# Substitutions in a minibinder against a DUF4286 family protein

The target is a DUF4286 family protein from Pseudomonadota: MGDTKTTLVEFVVQGPAPDEWRMVLVEQGPWAPPLDGHLSRLQDRMYGCVEAALDGQLAERFPQSHGQHVVIQIDCYDLPRREVEEFFDRFSQGVFKYPDYRDALVASPFVKTLRFEIAFDADDRT

The starting design is a 77-residue minibinder: MDENEKKLLELFRRYRSGEFSDDEIVEVDFPLNRAQMLLMIKVFVDEERQKSYFKTVKKYMDLSDEVLIFSIDIRRR

Predicted structure:
């Protein structure tokens, strides 16, 4: 189920703030049960984005992002909102409680702040 | 013709020639304007996924017509 190749992100966007960069994941459903494999794949993508931001892979590709704010954003279409939001909240609130990731964030010259956003397409709920 | 336009034309040439494998990832690491972005999605993204990509891009293209930097996972079937 989740063994296809995956990109790091679908888009990198500067803005809307002039010192803010977004690593944008597009996740399109429907997700057939069981959800565990789908969530594991999303988790792997999110860890990959965190690592790429903190270790300078983003800044290598987009030098203007060096030392600026980074948002990892997930745009969800036709996904189970409750379950995905619960996972997202756990990941986003927990990832920097791990010492390796917290230390990497503090030490990184490439990223000033790193945060997460998620959005669901309201029109697809209907 | 600048270097970014040359890269884009080469991507479209490869597409027309059938040179992309089913699992190849197409990456663009330079700004695209609105028309170029929409064309890239139309050409390289599966029809089933295009609607989601367009909706996401629309959120950001309303902010600027000139700068949108992206990497696309293009899986052809």
């Amino acid at each position: 189920m989740g063994d296809t190749k995956t990109t790091l992100v679908e888009f990198v966007v500067q803005g809307p703030a002039p010192d803010e960069w977004r690593m944008v994941l597009v996740e399109q459903g429907p997700w057939a049960p069981p959800l565990d494999g789908h969530l594991s794949r999303l988790q792997d993508r999110m860890y990959g984005c965190v690592e790429a931001a903190l270790d300078g892979q983003l800044a290598e590709r987009f030098p203007q992002s060096h030392g600026q704010h980074v948002v990892i954003q997930i745009d969800c279409y036709d996904l189970p909102r409750r379950e995905v939001e619960e996972f997202f909240d756990r990941f986003s609130q927990g990832v920097f409680k791990y010492p390796d990731y917290r230390d990497a964030l503090v030490a990184s010259p490439f990223v000033k702040t790193l945060r997460f956003e998620i959005a669901f397409d309201a029109d697809d709920r209907t | 013709m600048d270097e970014n336009e040359k890269k884009l034309l080469e991507l479209f040439r490869r597409y027309r020639s059938g040179e992309f494998s089913d699992d190849e990832i197409v990456e663009v690491d330079f700004p695209l304007n609105r028309a170029q972005m929409l064309l890239m999605i139309k050409v390289f993204v599966d029809e089933e996924r295009q609607k989601s990509y367009f909706k996401t891009v629309k959120k950001y293209m309303d902010l600027s017509d000139e700068v949108l930097i992206f990497s696309i996972d293009i899986r052809r079937r």

The site centres on the target's β-sheet. The binder's third helix lies across target F11, V24, V26, D75 and Y77, while its C-terminal segment pairs with the target strand bearing E10 and V12. All structures and binding changes described here are computed predictions, not measurements.

## M37I and S52W

Predicted binding is weaker with M37I and S52W. Binder I37 only grazes target F11, where methionine rested, and W52 lies against target Q28 and Y77 without serine's hydrogen bond to Q28. Binder T56 also loses its hydrogen bond to target D75. The starting design is retained.

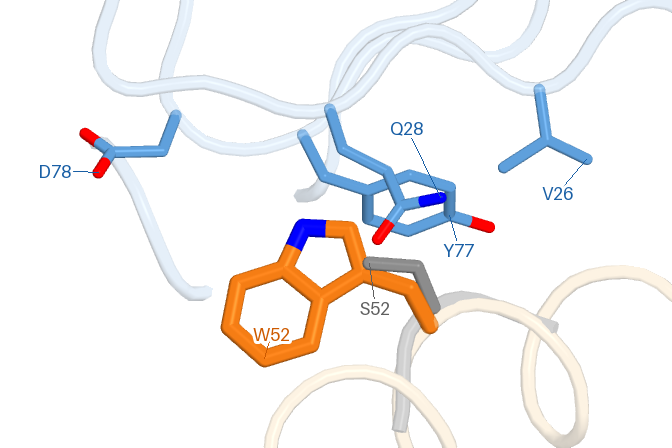
S52W beside target Q28 and Y77, with the old side chain gray, the new one orange and target residues blue. Here and below, any dashes link polar atoms that lie close in one sampled model; the text counts only contacts that most of the models share.

## K59I and L63V

K59I with L63V gives a large predicted loss. Binder K59 formed a salt bridge with target D75, whereas L63 only brushed target P16. The missing charge is a plausible cause, but the mutant cannot be placed reliably, and it is discarded.

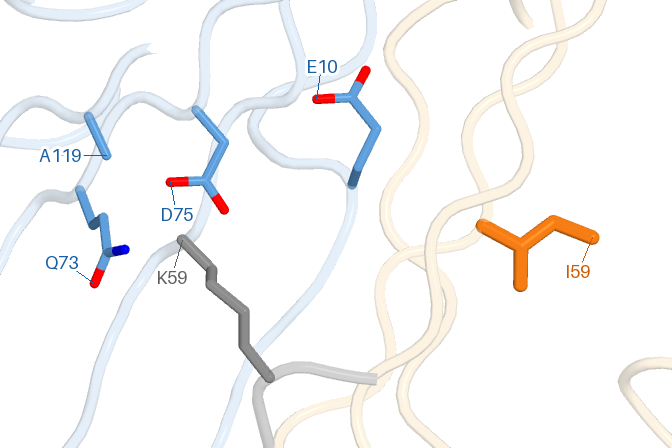
K59I laid onto the earlier pose, near target Q73 and D75.

## Y60L and I74F

The modelled interface improves with Y60L and I74F. Binder L60 keeps tyrosine's contacts with target V13 and V24 and exchanges R22 for F11. Binder position 74, previously unengaged, now makes a backbone hydrogen bond with target T7 and settles among V9, M23, A52, Q57 and L58. Both side chains probably suit these largely nonpolar surroundings, and both are carried forward.

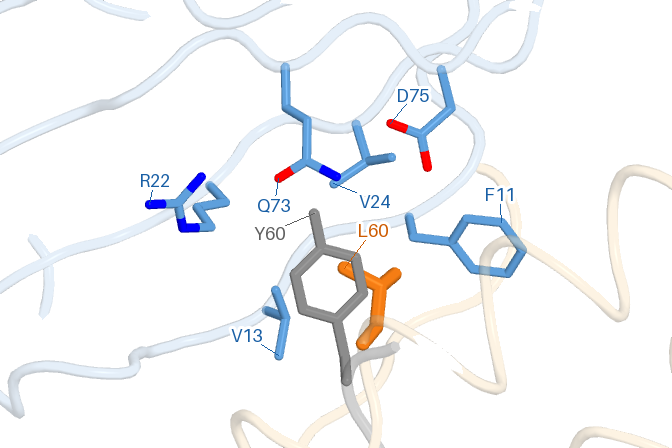
Y60L among target F11, V13, R22 and V24.

## S52L and F74N

S52L and F74N are expected to reduce affinity sharply. Binder L52 cannot make serine's hydrogen bond to target Q28, and N74 keeps none of phenylalanine's steady contacts. A small amide seems ill suited to the hydrophobic patch around target V9 and M23. Neither substitution is kept.

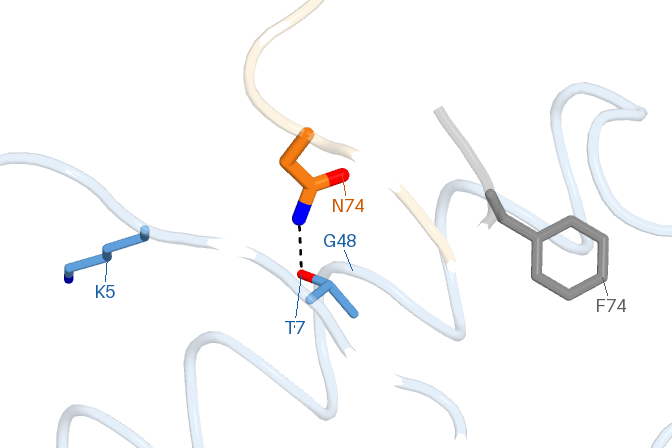
F74N near target K5, T7 and G48, with the old binder laid onto the new pose.

## S52A and R76H

Predicted binding is about the same with S52A and R76H, so neither is adopted. Binder A52 touches target Q28 and Y77 without hydrogen bonding. H76 gives up arginine's backbone bond to target K5 and salt bridge with E51, a loss perhaps offset by less repulsion from K5.

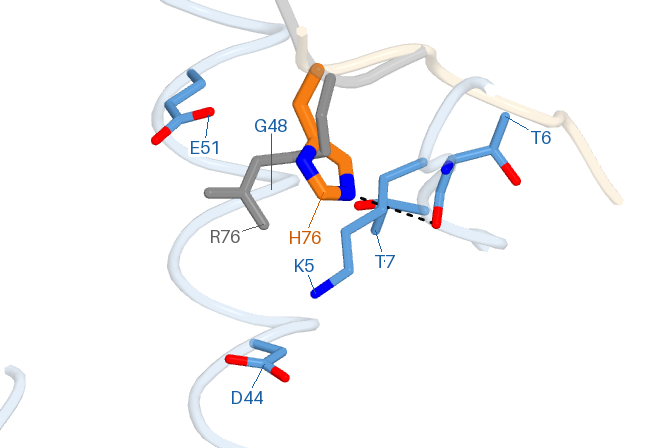
R76H near target K5, D44 and E51.

## K55W and R76L

K55W with R76L brings no clear predicted gain and is set aside. Binder W55 trades a salt bridge with target D121 for contact with R125. In a shifted pose, binder L76 leaves target K5 and E51 for T7, V9 and A52, so new packing may balance the lost charge pairs.

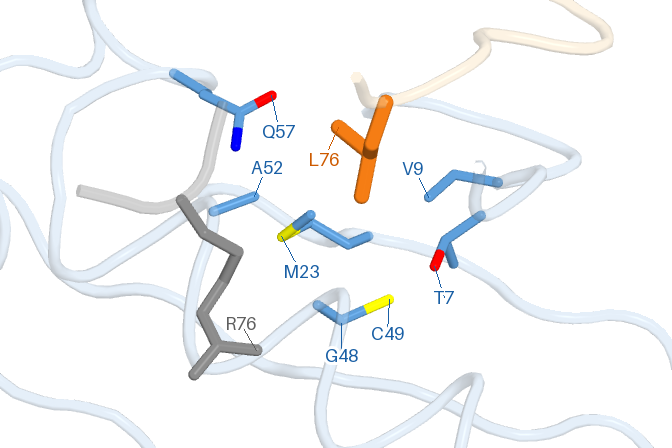
R76L near target T7, V9 and A52, with the old binder laid onto the new pose.

## S71D and R75Y

S71D and R75Y leave expected affinity essentially unchanged. Binder D71 rests against target L8, which serine only skimmed, while Y75 loses a backbone hydrogen bond to target Q57. These small changes may cancel, and the best design so far stands.

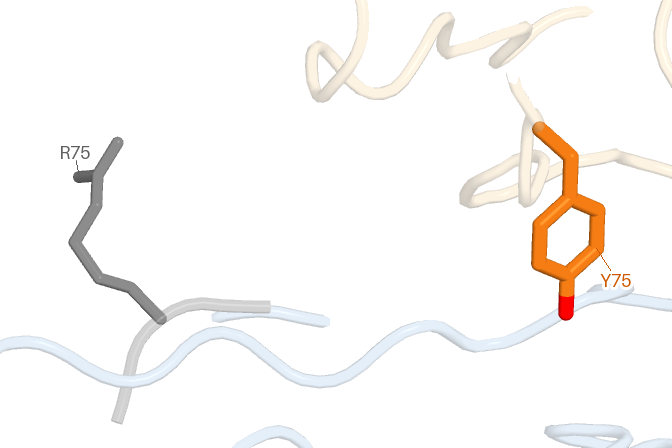
R75Y with the old binder laid onto the new pose and no target residue close enough to draw.

## L68K and I69G

Together, L68K and I69G are predicted to stabilize the complex. Binder L68 scarcely reached target V12, and I69 leaned on target F62. Now the pose shifts: both backbones hydrogen bond with V12, and the lysine lies along target V12, V13, Q14, W21 and F62. Glycine may let the strands approach more closely. Both substitutions are kept.

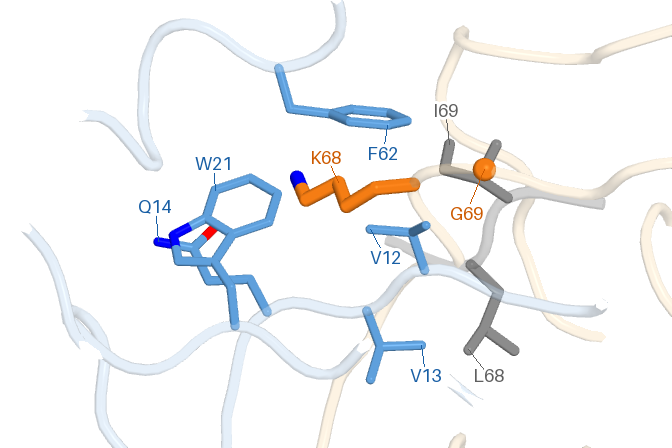
L68K and I69G beside target V12, Q14, W21 and F62.

## I41F and L60I

The modelled interface deteriorates markedly with I41F and L60I, and both are dropped. Binder F41 engages target F11 more fully, and I60 keeps leucine's partners, though binder T56 and S71 lose some packing. The contacts do not explain so large an effect.

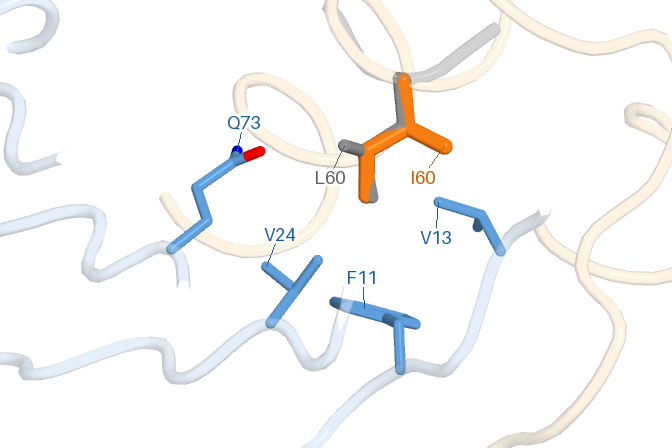
L60I against target F11, V13 and V24.

## T56H and V67F

A predicted loss follows T56H and V67F, which are not retained. Binder H56 still hydrogen bonds to target D75 and Y77 but lacks the backbone bond to Y77. Binder F67 keeps valine's contacts with target F11 and V13, while L60 loses V13. The larger side chains may crowd this face.

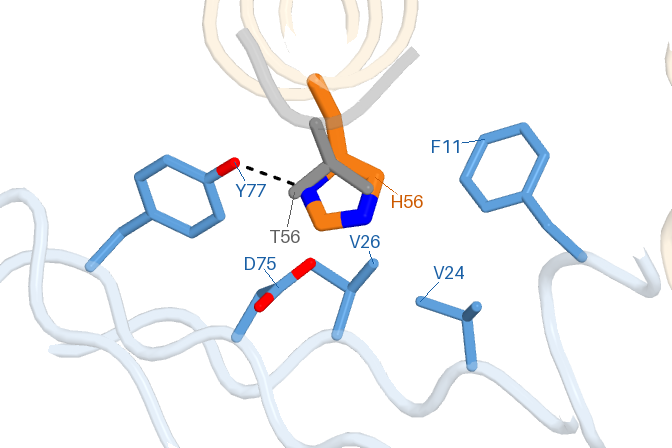
T56H among target F11, V26, D75 and Y77.

## I41L and K68G

With I41L and K68G, predicted binding holds level, and neither is adopted. Binder L41 sits more firmly on target F11, while G68 keeps only the backbone bond to target V12. Either the lysine's packing is dispensable or other gains, including binder I72 pairing with target V9, compensate.

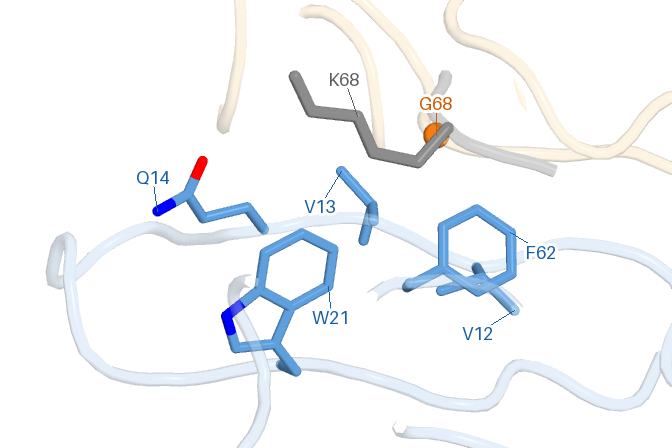
K68G beside target V12, Q14, W21 and F62.

## G69V and S71W

G69V and S71W are predicted to destabilize the complex and are discarded. Binder V69 adds packing against target V12 and F62, and W71 exchanges target L8 for packing on V9, E10 and R61. Binder D29, however, loses its hold on target R61 and F62, suggesting that the added bulk displaces existing interactions.

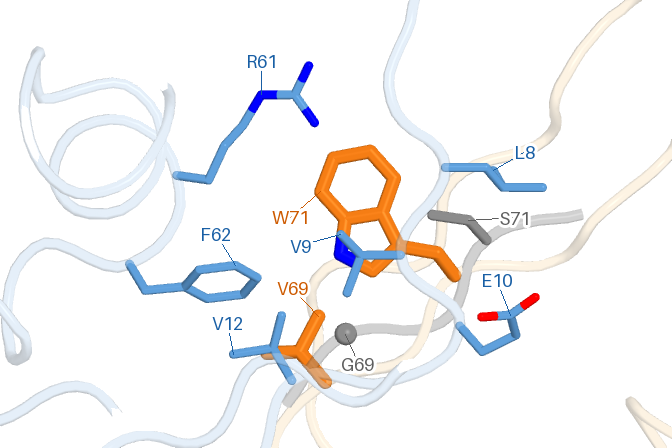
S71W and G69V near target E10, V12, R61 and F62.

## D29E and R49S

Expected affinity hardly moves with D29E and R49S, leaving the best design so far in place. Binder E29 preserves the salt bridge with target R61. S49 loses arginine's contact with target Q28, apparently at little cost.

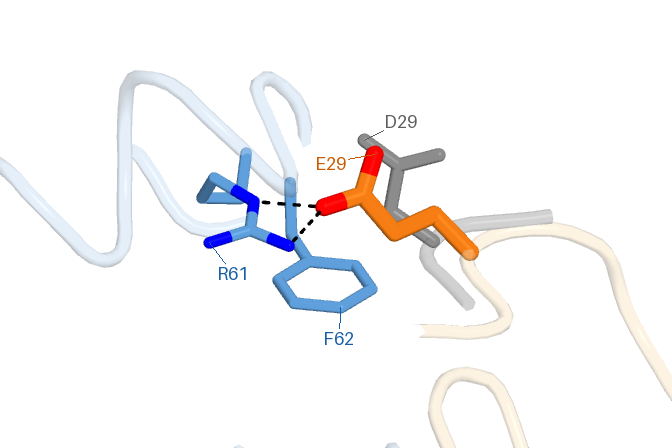
D29E beside target R61 and F62.

## D29F and G69I

Predicted binding weakens with D29F and G69I, so neither is kept. Binder F29 still touches target F62, and I69 adds packing there and on V12. Yet binder positions 27 and 29 both lose their salt bridges with target R61, which nonpolar contact may not replace.

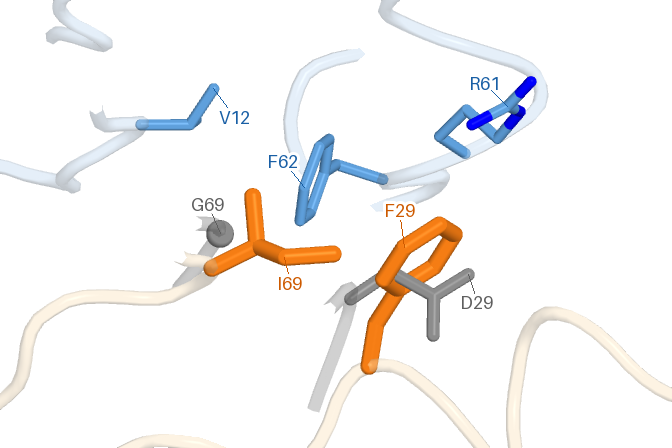
G69I and D29F near target V12, R61 and F62.

## S52G and G69R

S52G with G69R is expected to reduce affinity and is set aside. Binder G52 loses target Y77 and bonds to Q28 only through its backbone. Binder R69 reaches target F62 in a shifted pose, and D29 parts from R61 and F62, possibly displaced by the longer side chain.

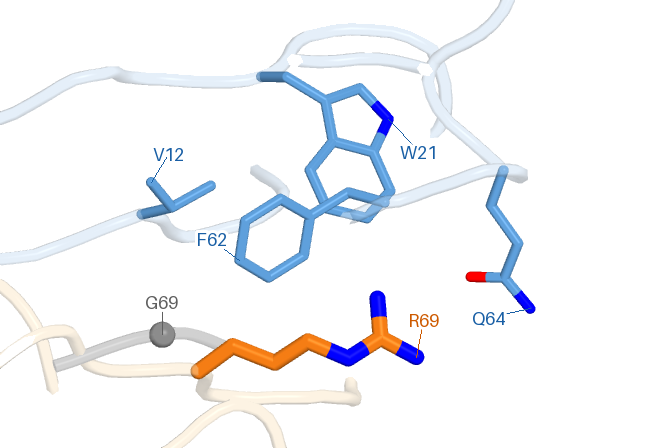
G69R near target V12, W21, F62 and Q64.

## Y53R and K68G

Y53R and K68G produce a severe predicted loss and are dropped. No reliable arrangement of the complex emerges. Because K68G was tolerated alongside I41L, suspicion falls on replacing binder Y53, whose ring covered target E10, F11 and V26, with a flexible, charged side chain.

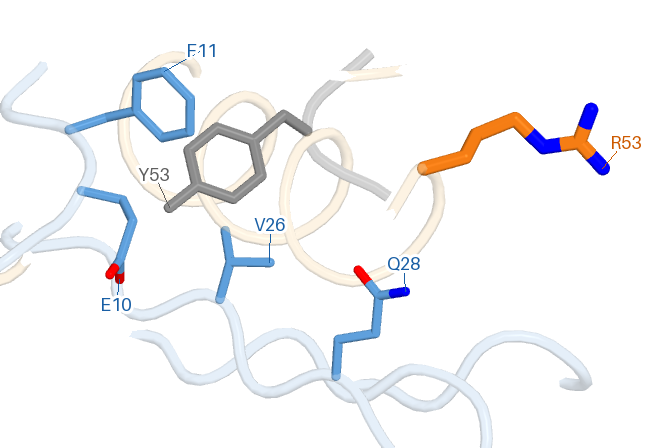
Y53R laid onto the earlier pose, near target E10, F11 and V26.

## E48N and F70D

Predicted binding is far weaker with E48N and F70D, and neither is retained. Binder N48 loses a backbone hydrogen bond to target Q28. Binder D70 still meets target F11, but placing a carboxylate against that ring probably carries a heavy desolvation cost.

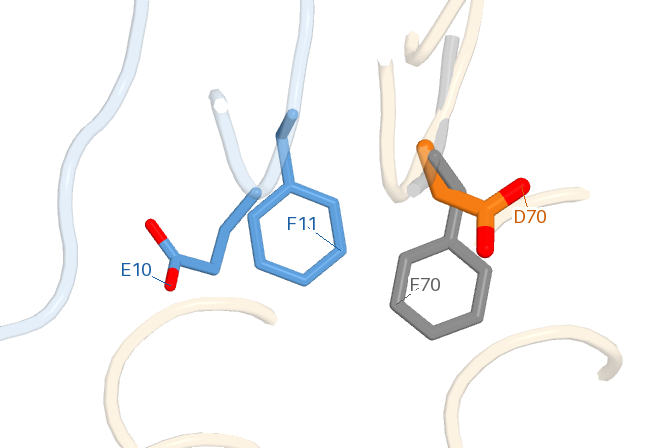
F70D beside target E10 and F11.

## K55E and I72L

K55E and I72L are expected to enhance affinity greatly. Binder E55 stays against target Y77 but loses the salt bridge with D121. Where isoleucine had no steady contact, binder L72 pairs its backbone with target V9 and nestles against V12 and F62. Binder S71 also gains backbone pairing with target V9, and D73 a hydrogen bond to target T6. Fuller strand pairing is the likelier explanation, although neither substitution is tested alone. Both are kept.

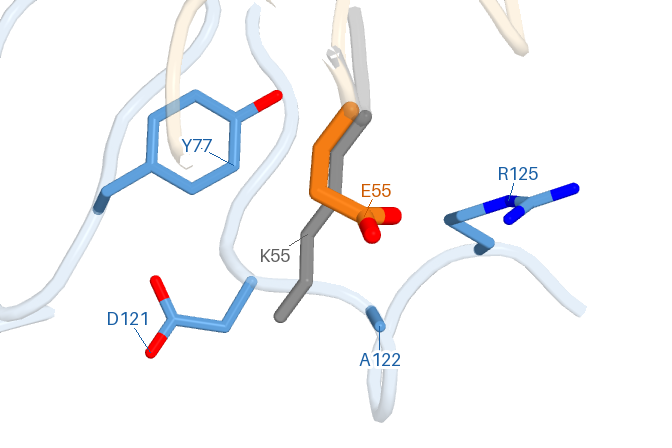
K55E near target Y77, D121 and R125.

## The resulting design

The best design overall carries K55E, Y60L, L68K, I69G, I72L and I74F: MDENEKKLLELFRRYRSGEFSDDEIVEVDFPLNRAQMLLMIKVFVDEERQKSYFETVKKLMDLSDEVKGFSLDFRRR

Its interface is modelled with confidence, and its predicted binding is far stronger than that of the starting design.

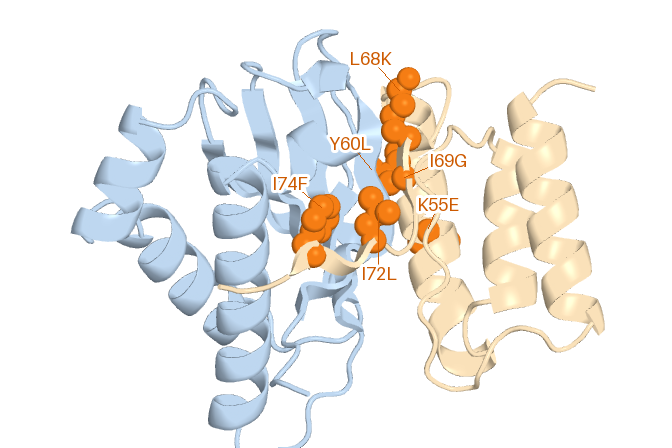
The final complex, with the target pale blue, the binder pale orange and the substituted side chains as orange spheres.

## What this target wants from a binder

Because substitutions come in pairs, preferences at single positions are inferences. The predictions favor a nonpolar cover over target F11 and its neighbours, supplied by binder M37, Y53, V57, L60, V67 and F70. At its border, they favor a compact hydrogen-bonding residue at binder position 56, facing target D75 and Y77, and a positive charge at 59 to pair with D75.

They also favor extended backbone pairing along the target's first strand, with glycine at binder position 69, leucine at 72 against target V12 and F62, and phenylalanine at 74 in the patch around target V9, M23 and L58. Binder positions 49, 55, 75 and 76 appear more permissive.

The predictions argue against charged replacements for the binder's aromatic rings at 53 and 70, a small polar residue at 74, loss of the charge at 59, and added bulk at 69. Even hydrophobic exchanges around target F11 can bring a large predicted loss, so shape appears to matter there as well as chemistry.